Designing a minibinder against an archaeal HIT family protein

The starting design is a helical minibinder of 86 residues that lays its fourth helix against a HIT family protein from Archaea, with its first and second helices in support. All structures and effects described here come from computation, not from experiment.

Target sequence: MNDCIFCKIIEKQIPSTIIYEDTVVLGILDINPANKGHVLIIVKNHYPDTITTPEDEFVSVMAATKMIAKATITALGADAYNIIINNGKASGQVIPHLHVHIVPRFPDDGLHLEWPHKKYAEGEIDEIAGKIRGELE

Starting binder sequence: SMSFSEQVQSMVDAAEAADDRGELPEEISDEAVDLGLAQLEKMAAAHGKTAEDLLSALGEDASPEEAEERMELLLRWIALWVMASQ

Predicted starting complex, target first:
Amino acid sequence: MNDCIFCKIIEKQIPSTIIYEDTVVLGILDINPANKGHVLIIVKNHYPDTITTPEDEFVSVMAATKMIAKATITALGADAYNIIINNGKASGQVIPHLHVHIVPRFPDDGLHLEWPHKKYAEGEIDEIAGKIRGELE
Amino acid sequence: SMSFSEQVQSMVDAAEAADDRGELPEEISDEAVDLGLAQLEKMAAAHGKTAEDLLSALGEDASPEEAEERMELLLRWIALWVMASQ
Repeated sequence: MNDCIFCKIIEKQIPSTIIYEDTVVLGILDINPANKGHVLIIVKNHYPDTITTPEDEFVSVMAATKMIAKATITALGADAYNIIINNGKASGQVIPHLHVHIVPRFPDDGLHLEWPHKKYAEGEIDEIAGKIRGELE
Repeated sequence: SMSFSEQVQSMVDAAEAADDRGELPEEISDEAVDLGLAQLEKMAAAHGKTAEDLLSALGEDASPEEAEERMELLLRWIALWVMASQ
């Protein structure tokens, strides 16, 4: 897509620190890392999010993510990591082009991925489960 | 391959298109400015060019005020990348 900055990075019009590349994905270091070694795995074709990405390309993205996560934690001596995909603006997605975050984690690193808890009303959990199952059919 | 001037214009066109759709941040932090400037310097260096060459390319067919506006627009556009990890 002509006006997407990730597309420009993929096309090499904007420099990046590339750690992995194949025909489907580009793996780069984030320029504003949450922790050192923060990786972005970016699908090369422009798809806004997980649901819009073709299954075969999504599988390739996740396979690369798994392989690169192992390399990342080994290189940094980390034994914990987050794999995050933000899909949609409400989740924190800023660029509507599918990318996977790999964030190495360390004890006391100051990162907090915590959210408040919600409660179901009586019967609500079964109603919601039924709705979700109905969309899977 | 694209010349330096063509690549600069391609980036300005992309930033303008994103701005026309309301997709750029109206304000960016000092840190996002610094990171964006560093990326623009790396892009220029990849073509054997300097930051001064970038400013010259932005102002080639423009007033000084237009060149400044284009630079600010590019920085807002690159800030999307900086913000992707927030």

On binder helix 4, W81 sits among the target's I5, F6, I9, I14, S16, I28 and I31. Binder W77 and I78 meet target I5, while L80 and M83 lie against the target loop carrying V94 and I95. Near the end of the chain, binder V82 and S85 hydrogen-bond to target N32, and the backbone of A84 to target H101. Helix 1 faces the target's D3, K8, Q13 and I14, and helix 2 its P15, I31 and N32.

Substitutions are always in the binder. Each variant is compared with the parent, meaning the best design up to that point.

1. What does A17L+Q39W+W81R do to the starting design? Result: predicted affinity falls steeply. The model cannot place this variant reliably, so only the old contacts are known: A17 against target D3, Q39 against target I31, and W81 in its largely hydrophobic pocket. Burying a charged arginine there would be costly, which makes W81R a natural suspect, though the three substitutions cannot be separated.

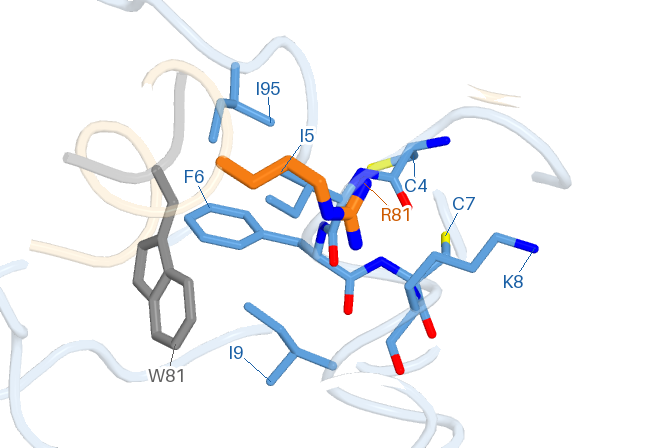
W81R laid onto the parent's pose near target I5, F6, I9 and I95, with the old side chain gray, the new one orange and target residues blue. Only one of the repeated predictions is pictured each time, with dashes for its possible hydrogen bonds; some don't hold up in repeat predictions, and the text doesn't count them.

2. How does Q7E+L80W+V82T fare? Result: it is predicted to be severely damaging, and no dependable pose emerges. In the parent, Q7 hydrogen-bonds to the backbone of target Q13, L80 rests on target V94 and I95, and V82 meets target N32. Tryptophan may crowd the V94 loop, but the new charge or the more polar threonine could also contribute.

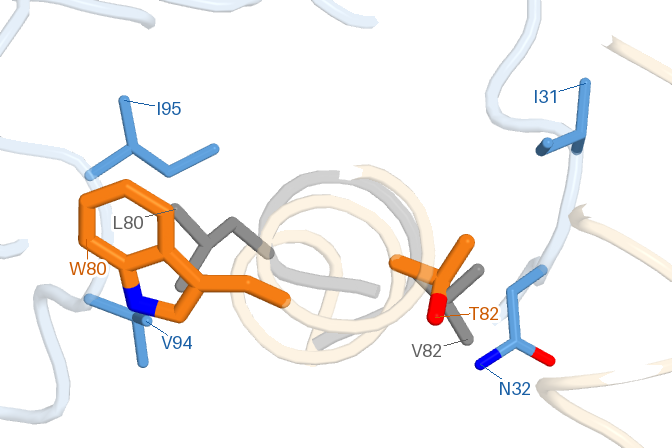
V82T and L80W with target I31, N32, V94 and I95.

3. What about three aromatic replacements, Q7F+L80Y+W81Y? Result: the variant is far less likely to bind, by the model. Its placement is too uncertain to read contacts from. Phenylalanine cannot make the side-chain hydrogen bond of Q7, tyrosine is bulkier than L80, and its single ring may fill the pocket less well than W81 does. Any of these could be responsible.

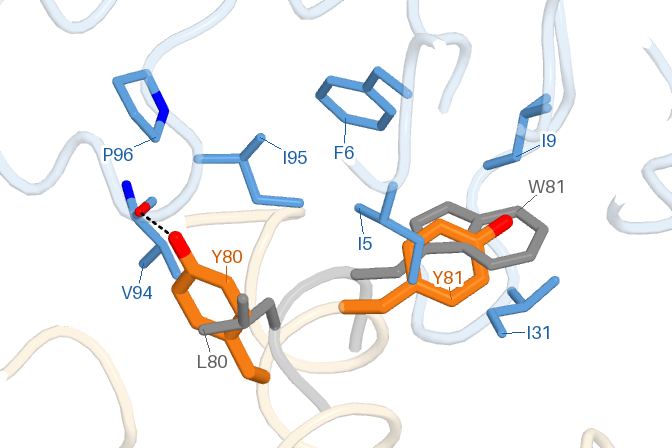
W81Y and L80Y near target I5, F6, I9, I31, V94 and I95.

4. Does K42R, on helix 2, change anything? Result: it is predicted to be neutral, and the parent stays. Lysine lies against target P15, whereas arginine only grazes P15, S16 and T17, and binder W81 loses touch with target I14. Neither long, positive side chain forms a salt bridge with the target, which may be why they are interchangeable.

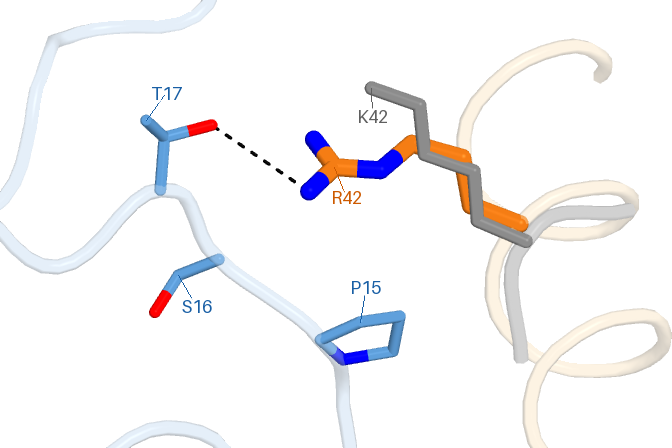
K42R beside target P15, S16 and T17.

5. What follows from Q39M+I78D+A84N? Result: a large drop in predicted affinity, with no trustworthy pose. The parent has Q39 on target I31, I78 on target I5, and the A84 backbone bonded to target H101. Aspartate at 78 would set a charge against an isoleucine, a plausible penalty that this variant does not isolate.

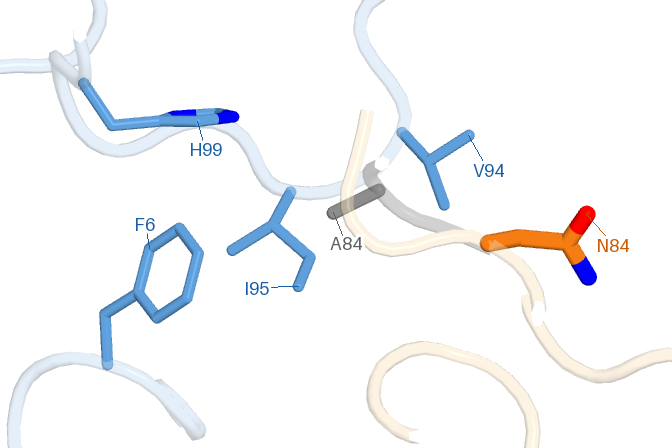
A84N with target F6, V94, I95 and H99.

6. What is the effect of L80E alone? Result: it is predicted to be deleterious. Glutamate still reaches target V94 and I95, just as leucine does, so the partners are the same and only the chemistry differs. A carboxylate beside these nonpolar side chains probably gives up water and gains little in return.

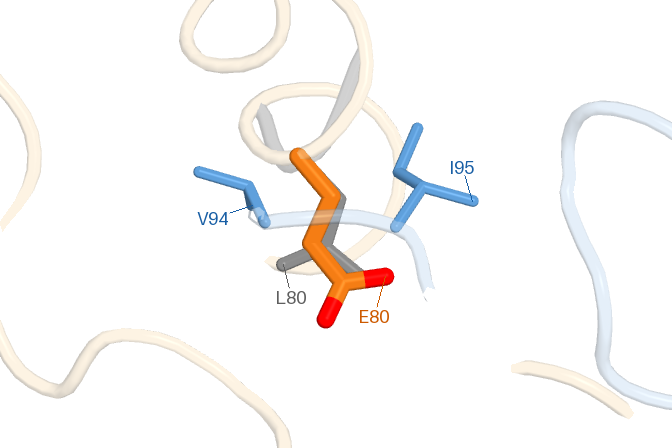
L80E against target V94 and I95.

7. And G59D, on helix 3? Result: the change is predicted to be tolerated, with no gain, and is not kept. Neither glycine nor aspartate makes lasting contact with the target, so the added charge presumably faces solvent.

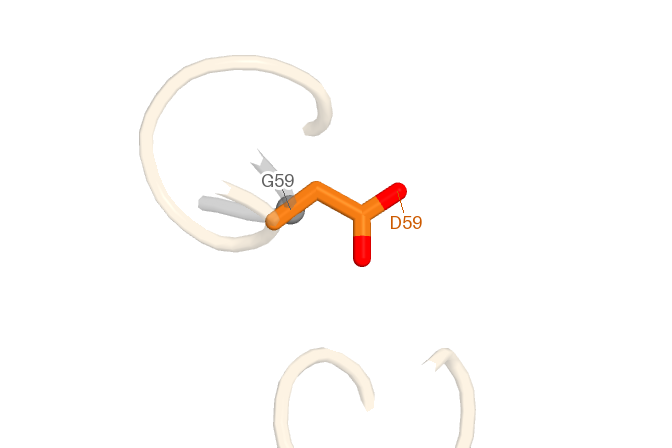
G59D, with no target residue near enough to draw.

8. What happens with S85Q, near the binder's C-terminus? Result: predicted affinity falls. Serine hydrogen-bonds to the backbone of target N32, while glutamine gives up that bond and leans on target H38. Both are polar, so the difference seems to be reach: the short hydroxyl meets a backbone partner that the longer amide overshoots.

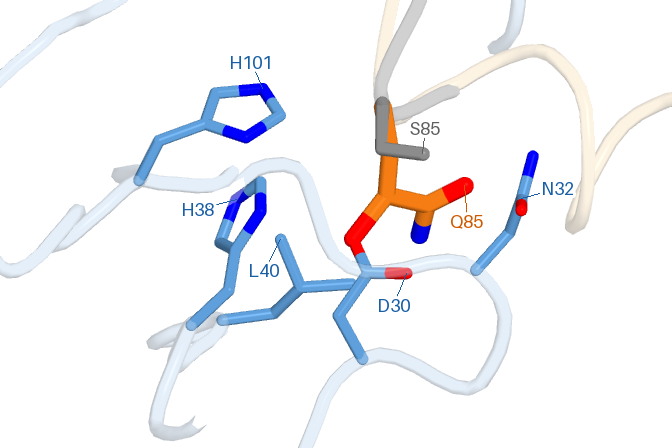
S85Q among target D30, N32, H38, L40 and H101.

9. How does A84L compare with the parent? Result: it is predicted to be strongly deleterious. Leucine finds hydrophobic partners in target F6, L40 and I95, but the backbone bond to target H101 disappears and binder W81 parts from target F6. The leucine may be competing with the tryptophan for space. New hydrophobic contacts need not repay the ones they displace.

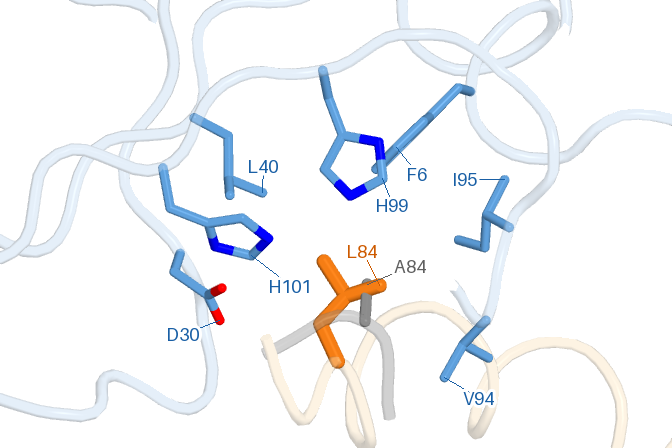
A84L near target F6, L40, I95, H99 and H101.

10. What does A84N do at the same position? Result: predicted affinity is essentially unchanged, and alanine stays. Asparagine also loses the bond to target H101, but it hydrogen-bonds to target H99 and touches I95. Binder W81 keeps target F6, although it lets go of I14 and S16. The replacement bond may be what separates asparagine from leucine. The failure of variant 5 now points toward Q39M, I78D or the combination.

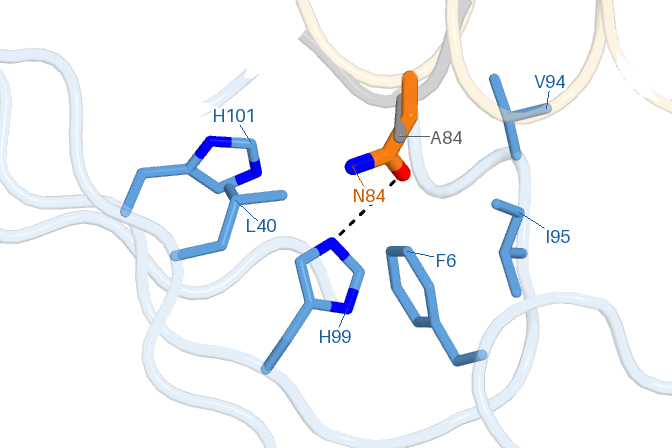
A84N near target F6, I95, H99 and H101.

11. What comes of M11L, on helix 1? Result: predicted affinity rises sharply, and this variant becomes the parent. Methionine touches only target I14, whereas leucine lies against both I14 and K8. The branched, less flexible side chain probably fits well between the isoleucine and the aliphatic stem of the lysine. The gain comes even though binder W81 loses its own contact with target I14.

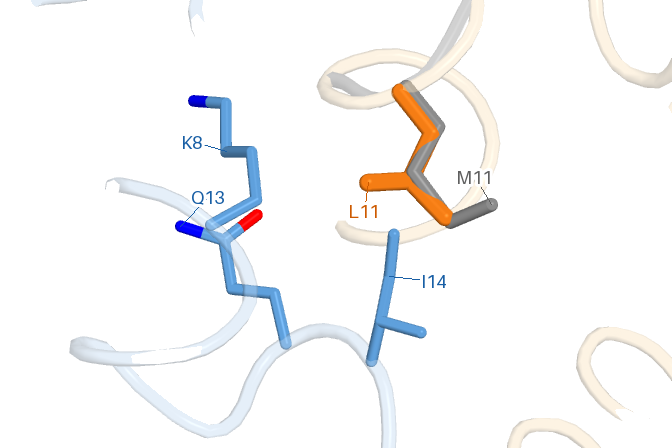
M11L with target K8, Q13 and I14.

12. With L11 in place, what does A18L+Q39I+A46M do? Result: it is predicted to be beneficial, and all three substitutions pass into the new parent. L18 settles against target D3, which alanine hardly reaches. I39 keeps target I31 and adds P15, and M46 also reaches P15 from a position that had no steady contact. Meanwhile binder Q7 releases target Q13, and A17 eases off target D3. Fuller nonpolar cover of the proline is a reasonable explanation, but the credit belongs to the set.

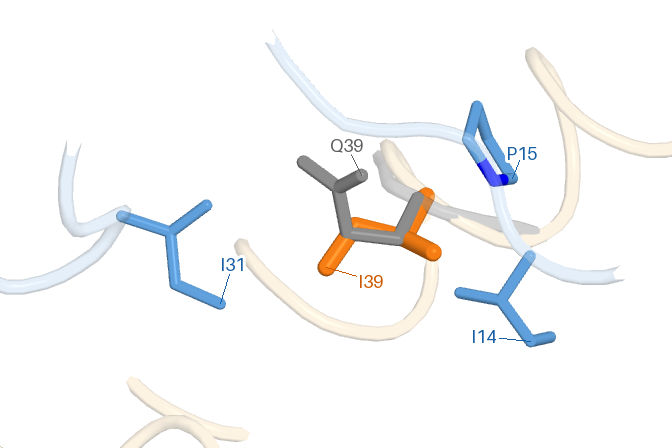
Q39I with target I14, P15 and I31.

13. How does helix 2 respond to A32E+L35Q+M43L? Result: the variant is less likely to bind, by the model. E32, like the alanine, stays clear of the target. Q35 hydrogen-bonds to the backbone of target I31, where leucine only brushes I31 and N32, and L43 adds target I14 to the P15 contact that methionine makes. These look like gains, so the contacts do not explain the loss.

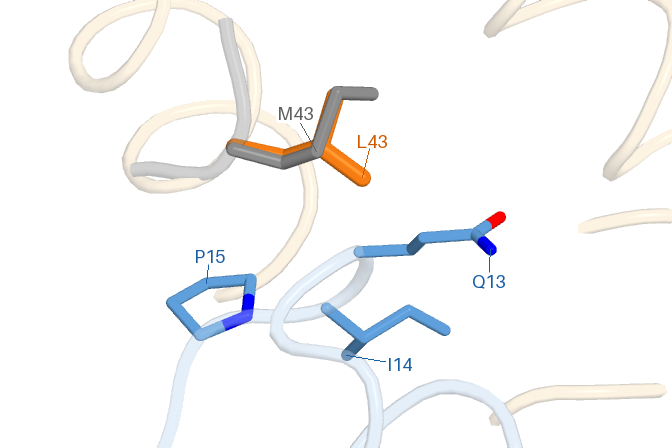
M43L beside target Q13, I14 and P15.

14. What about the polar substitutions L18H+L35T+V82N? Result: together they are predicted to be damaging. H18 stays on target D3 and adds a bond to its backbone, T35 meets target I31, and binder A17 returns to D3. N82 keeps the backbone bond to target N32 but lacks the contact that valine makes with I31. The cost of partly burying polar groups may exceed the worth of the new bond, though no one substitution can be blamed.

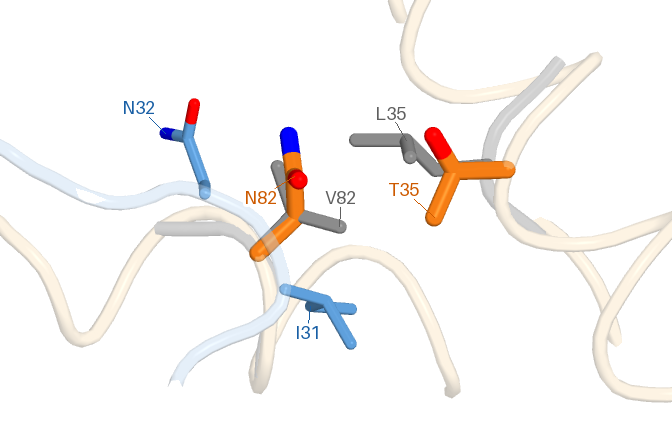
V82N and L35T with target I31 and N32.

15. Does P64D, on helix 4, matter? Result: it is predicted to be neutral and is not carried forward. Neither residue holds any contact with the target. Elsewhere binder Q7 picks up target Q13 and L35 picks up target N32, a reminder that peripheral contacts can come and go with little predicted consequence.

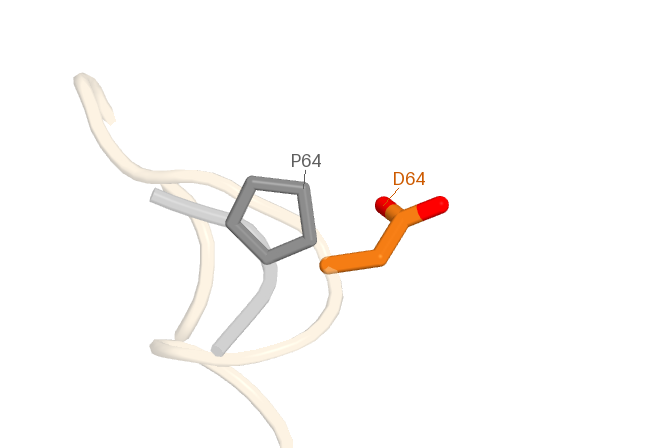
P64D, with no target residue within drawing range.

16. What is the outcome of A17L+R21L+L80S? Result: predicted affinity drops a long way. L17 gains a firmer contact with target D3, but L21 forfeits the salt bridge that arginine makes to that aspartate. S80 only skims target I5, V94 and I95, and binder W77 loses both its bond to the target D3 backbone and its contact with I14. Losing an ion pair and a hydrophobic contact at once probably outweighs the gain, in unknown shares.

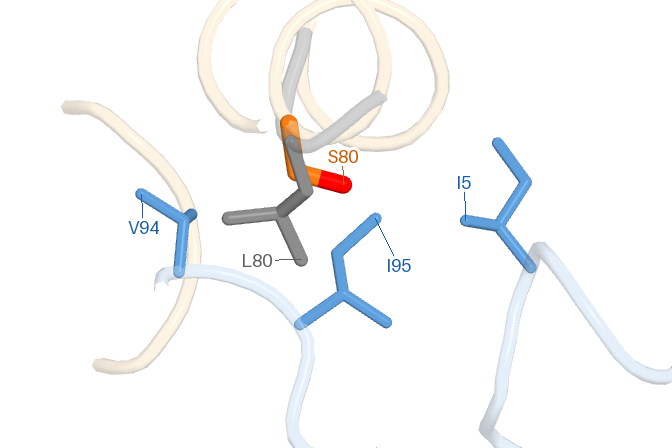
L80S near target I5, V94 and I95.

17. How does helix 1 take L11R+A14I+A17R? Result: the set is predicted to be highly deleterious. R17 forms a salt bridge with target D3, and the binder's new I14 touches D3 as alanine does. R11 bonds to the backbone of target Q13, abandoning the target's K8 and I14. Given variant 11, the loss of that leucine is a likely cause, and arginine also brings a positive charge near target K8, but its effect is not isolated.

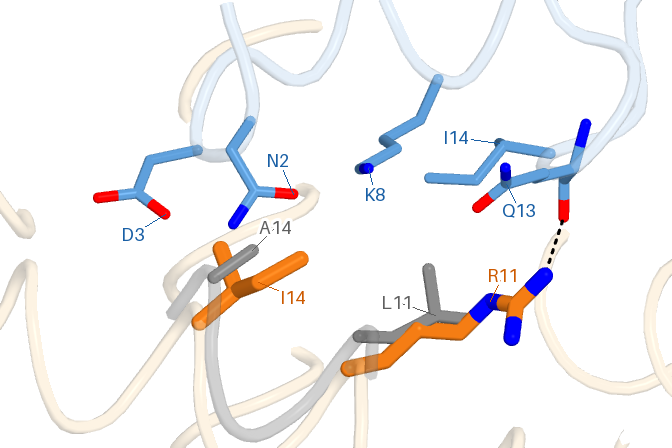
L11R and A14I with target D3, K8, Q13 and I14.

18. What does L35I+K42Y+I78M bring? Result: the variant is much less likely to bind, by the model. I35 sits more firmly than leucine on target I31 and N32, Y42 keeps the lysine's contact with target P15, and M78 extends from target I5 to I14. The only contact lost is between binder V82 and target I31, which hardly accounts for so large a fall.

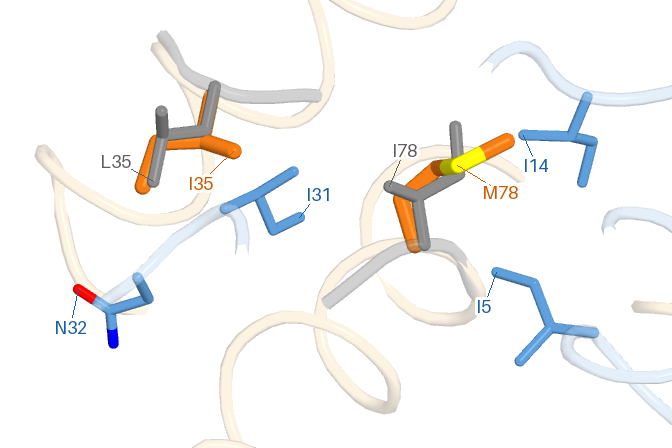
I78M and L35I with target I5, I14, I31 and N32.

19. What happens with Q7T+K42R+W77Y? Result: it is predicted to be advantageous, and the variant becomes the parent. T7 touches target Q13, which glutamine no longer holds, and R42 stays on target P15. Y77 gives up the tryptophan's contacts with target K8 and I14 but hydrogen-bonds to the backbone of both D3 and I5, a role well suited to a hydroxyl. Binder M2 gains target Q13 and L35 gains N32, while W81 loses I5. Since K42R was neutral in an earlier parent, the other two substitutions are the likelier contributors, though neither is tested alone.

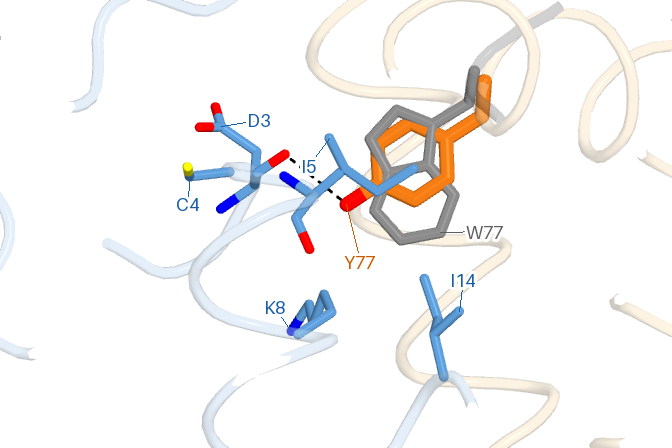
W77Y with target D3, C4, I5, K8 and I14.

The best design overall is variant 19, which carries Q7T+M11L+A18L+Q39I+K42R+A46M+W77Y. Its interface is modelled with confidence, and its predicted affinity is far above that of the start.

Final binder sequence: SMSFSETVQSLVDAAEALDDRGELPEEISDEAVDLGLAILERMAAMHGKTAEDLLSALGEDASPEEAEERMELLLRYIALWVMASQ

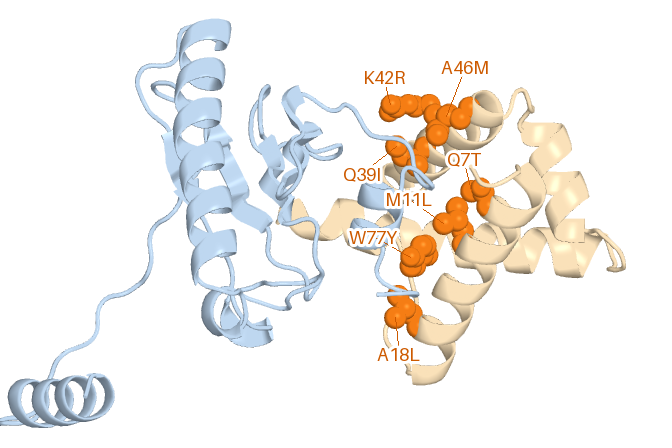
The whole final complex, with the target pale blue, the binder pale orange and the side chains that differ from the start as orange spheres.

What, then, does this target want from a binder? The predictions favor a hydrophobic core on helix 4: W81 in the pocket lined by target F6, I9, I14, I28 and I31, with L80 on target V94 and I95, I78 on target I5 and V82 on target I31. The case for W81, I78 and V82 rests on their contacts and on combined substitutions only. Beside this core, the model prefers a short hydrogen-bonding serine at 85, and accepts alanine or asparagine at 84.

On helix 1, the clearest predicted gain is leucine at 11, against target K8 and I14, while R21 supplies a salt bridge to target D3. Nonpolar I39 and M46 around target P15, L18 beside target D3, T7 at target Q13 and Y77 bonded to the target backbone are favored as members of their sets. Binder positions 59 and 64, away from the target, tolerate aspartate.

The predictions argue against glutamate at 80, leucine at 84 and glutamine at 85, and less directly against charge at 11, 78 or 81. They also caution against adding a hydrogen bond or salt bridge at the expense of nonpolar packing that already fits.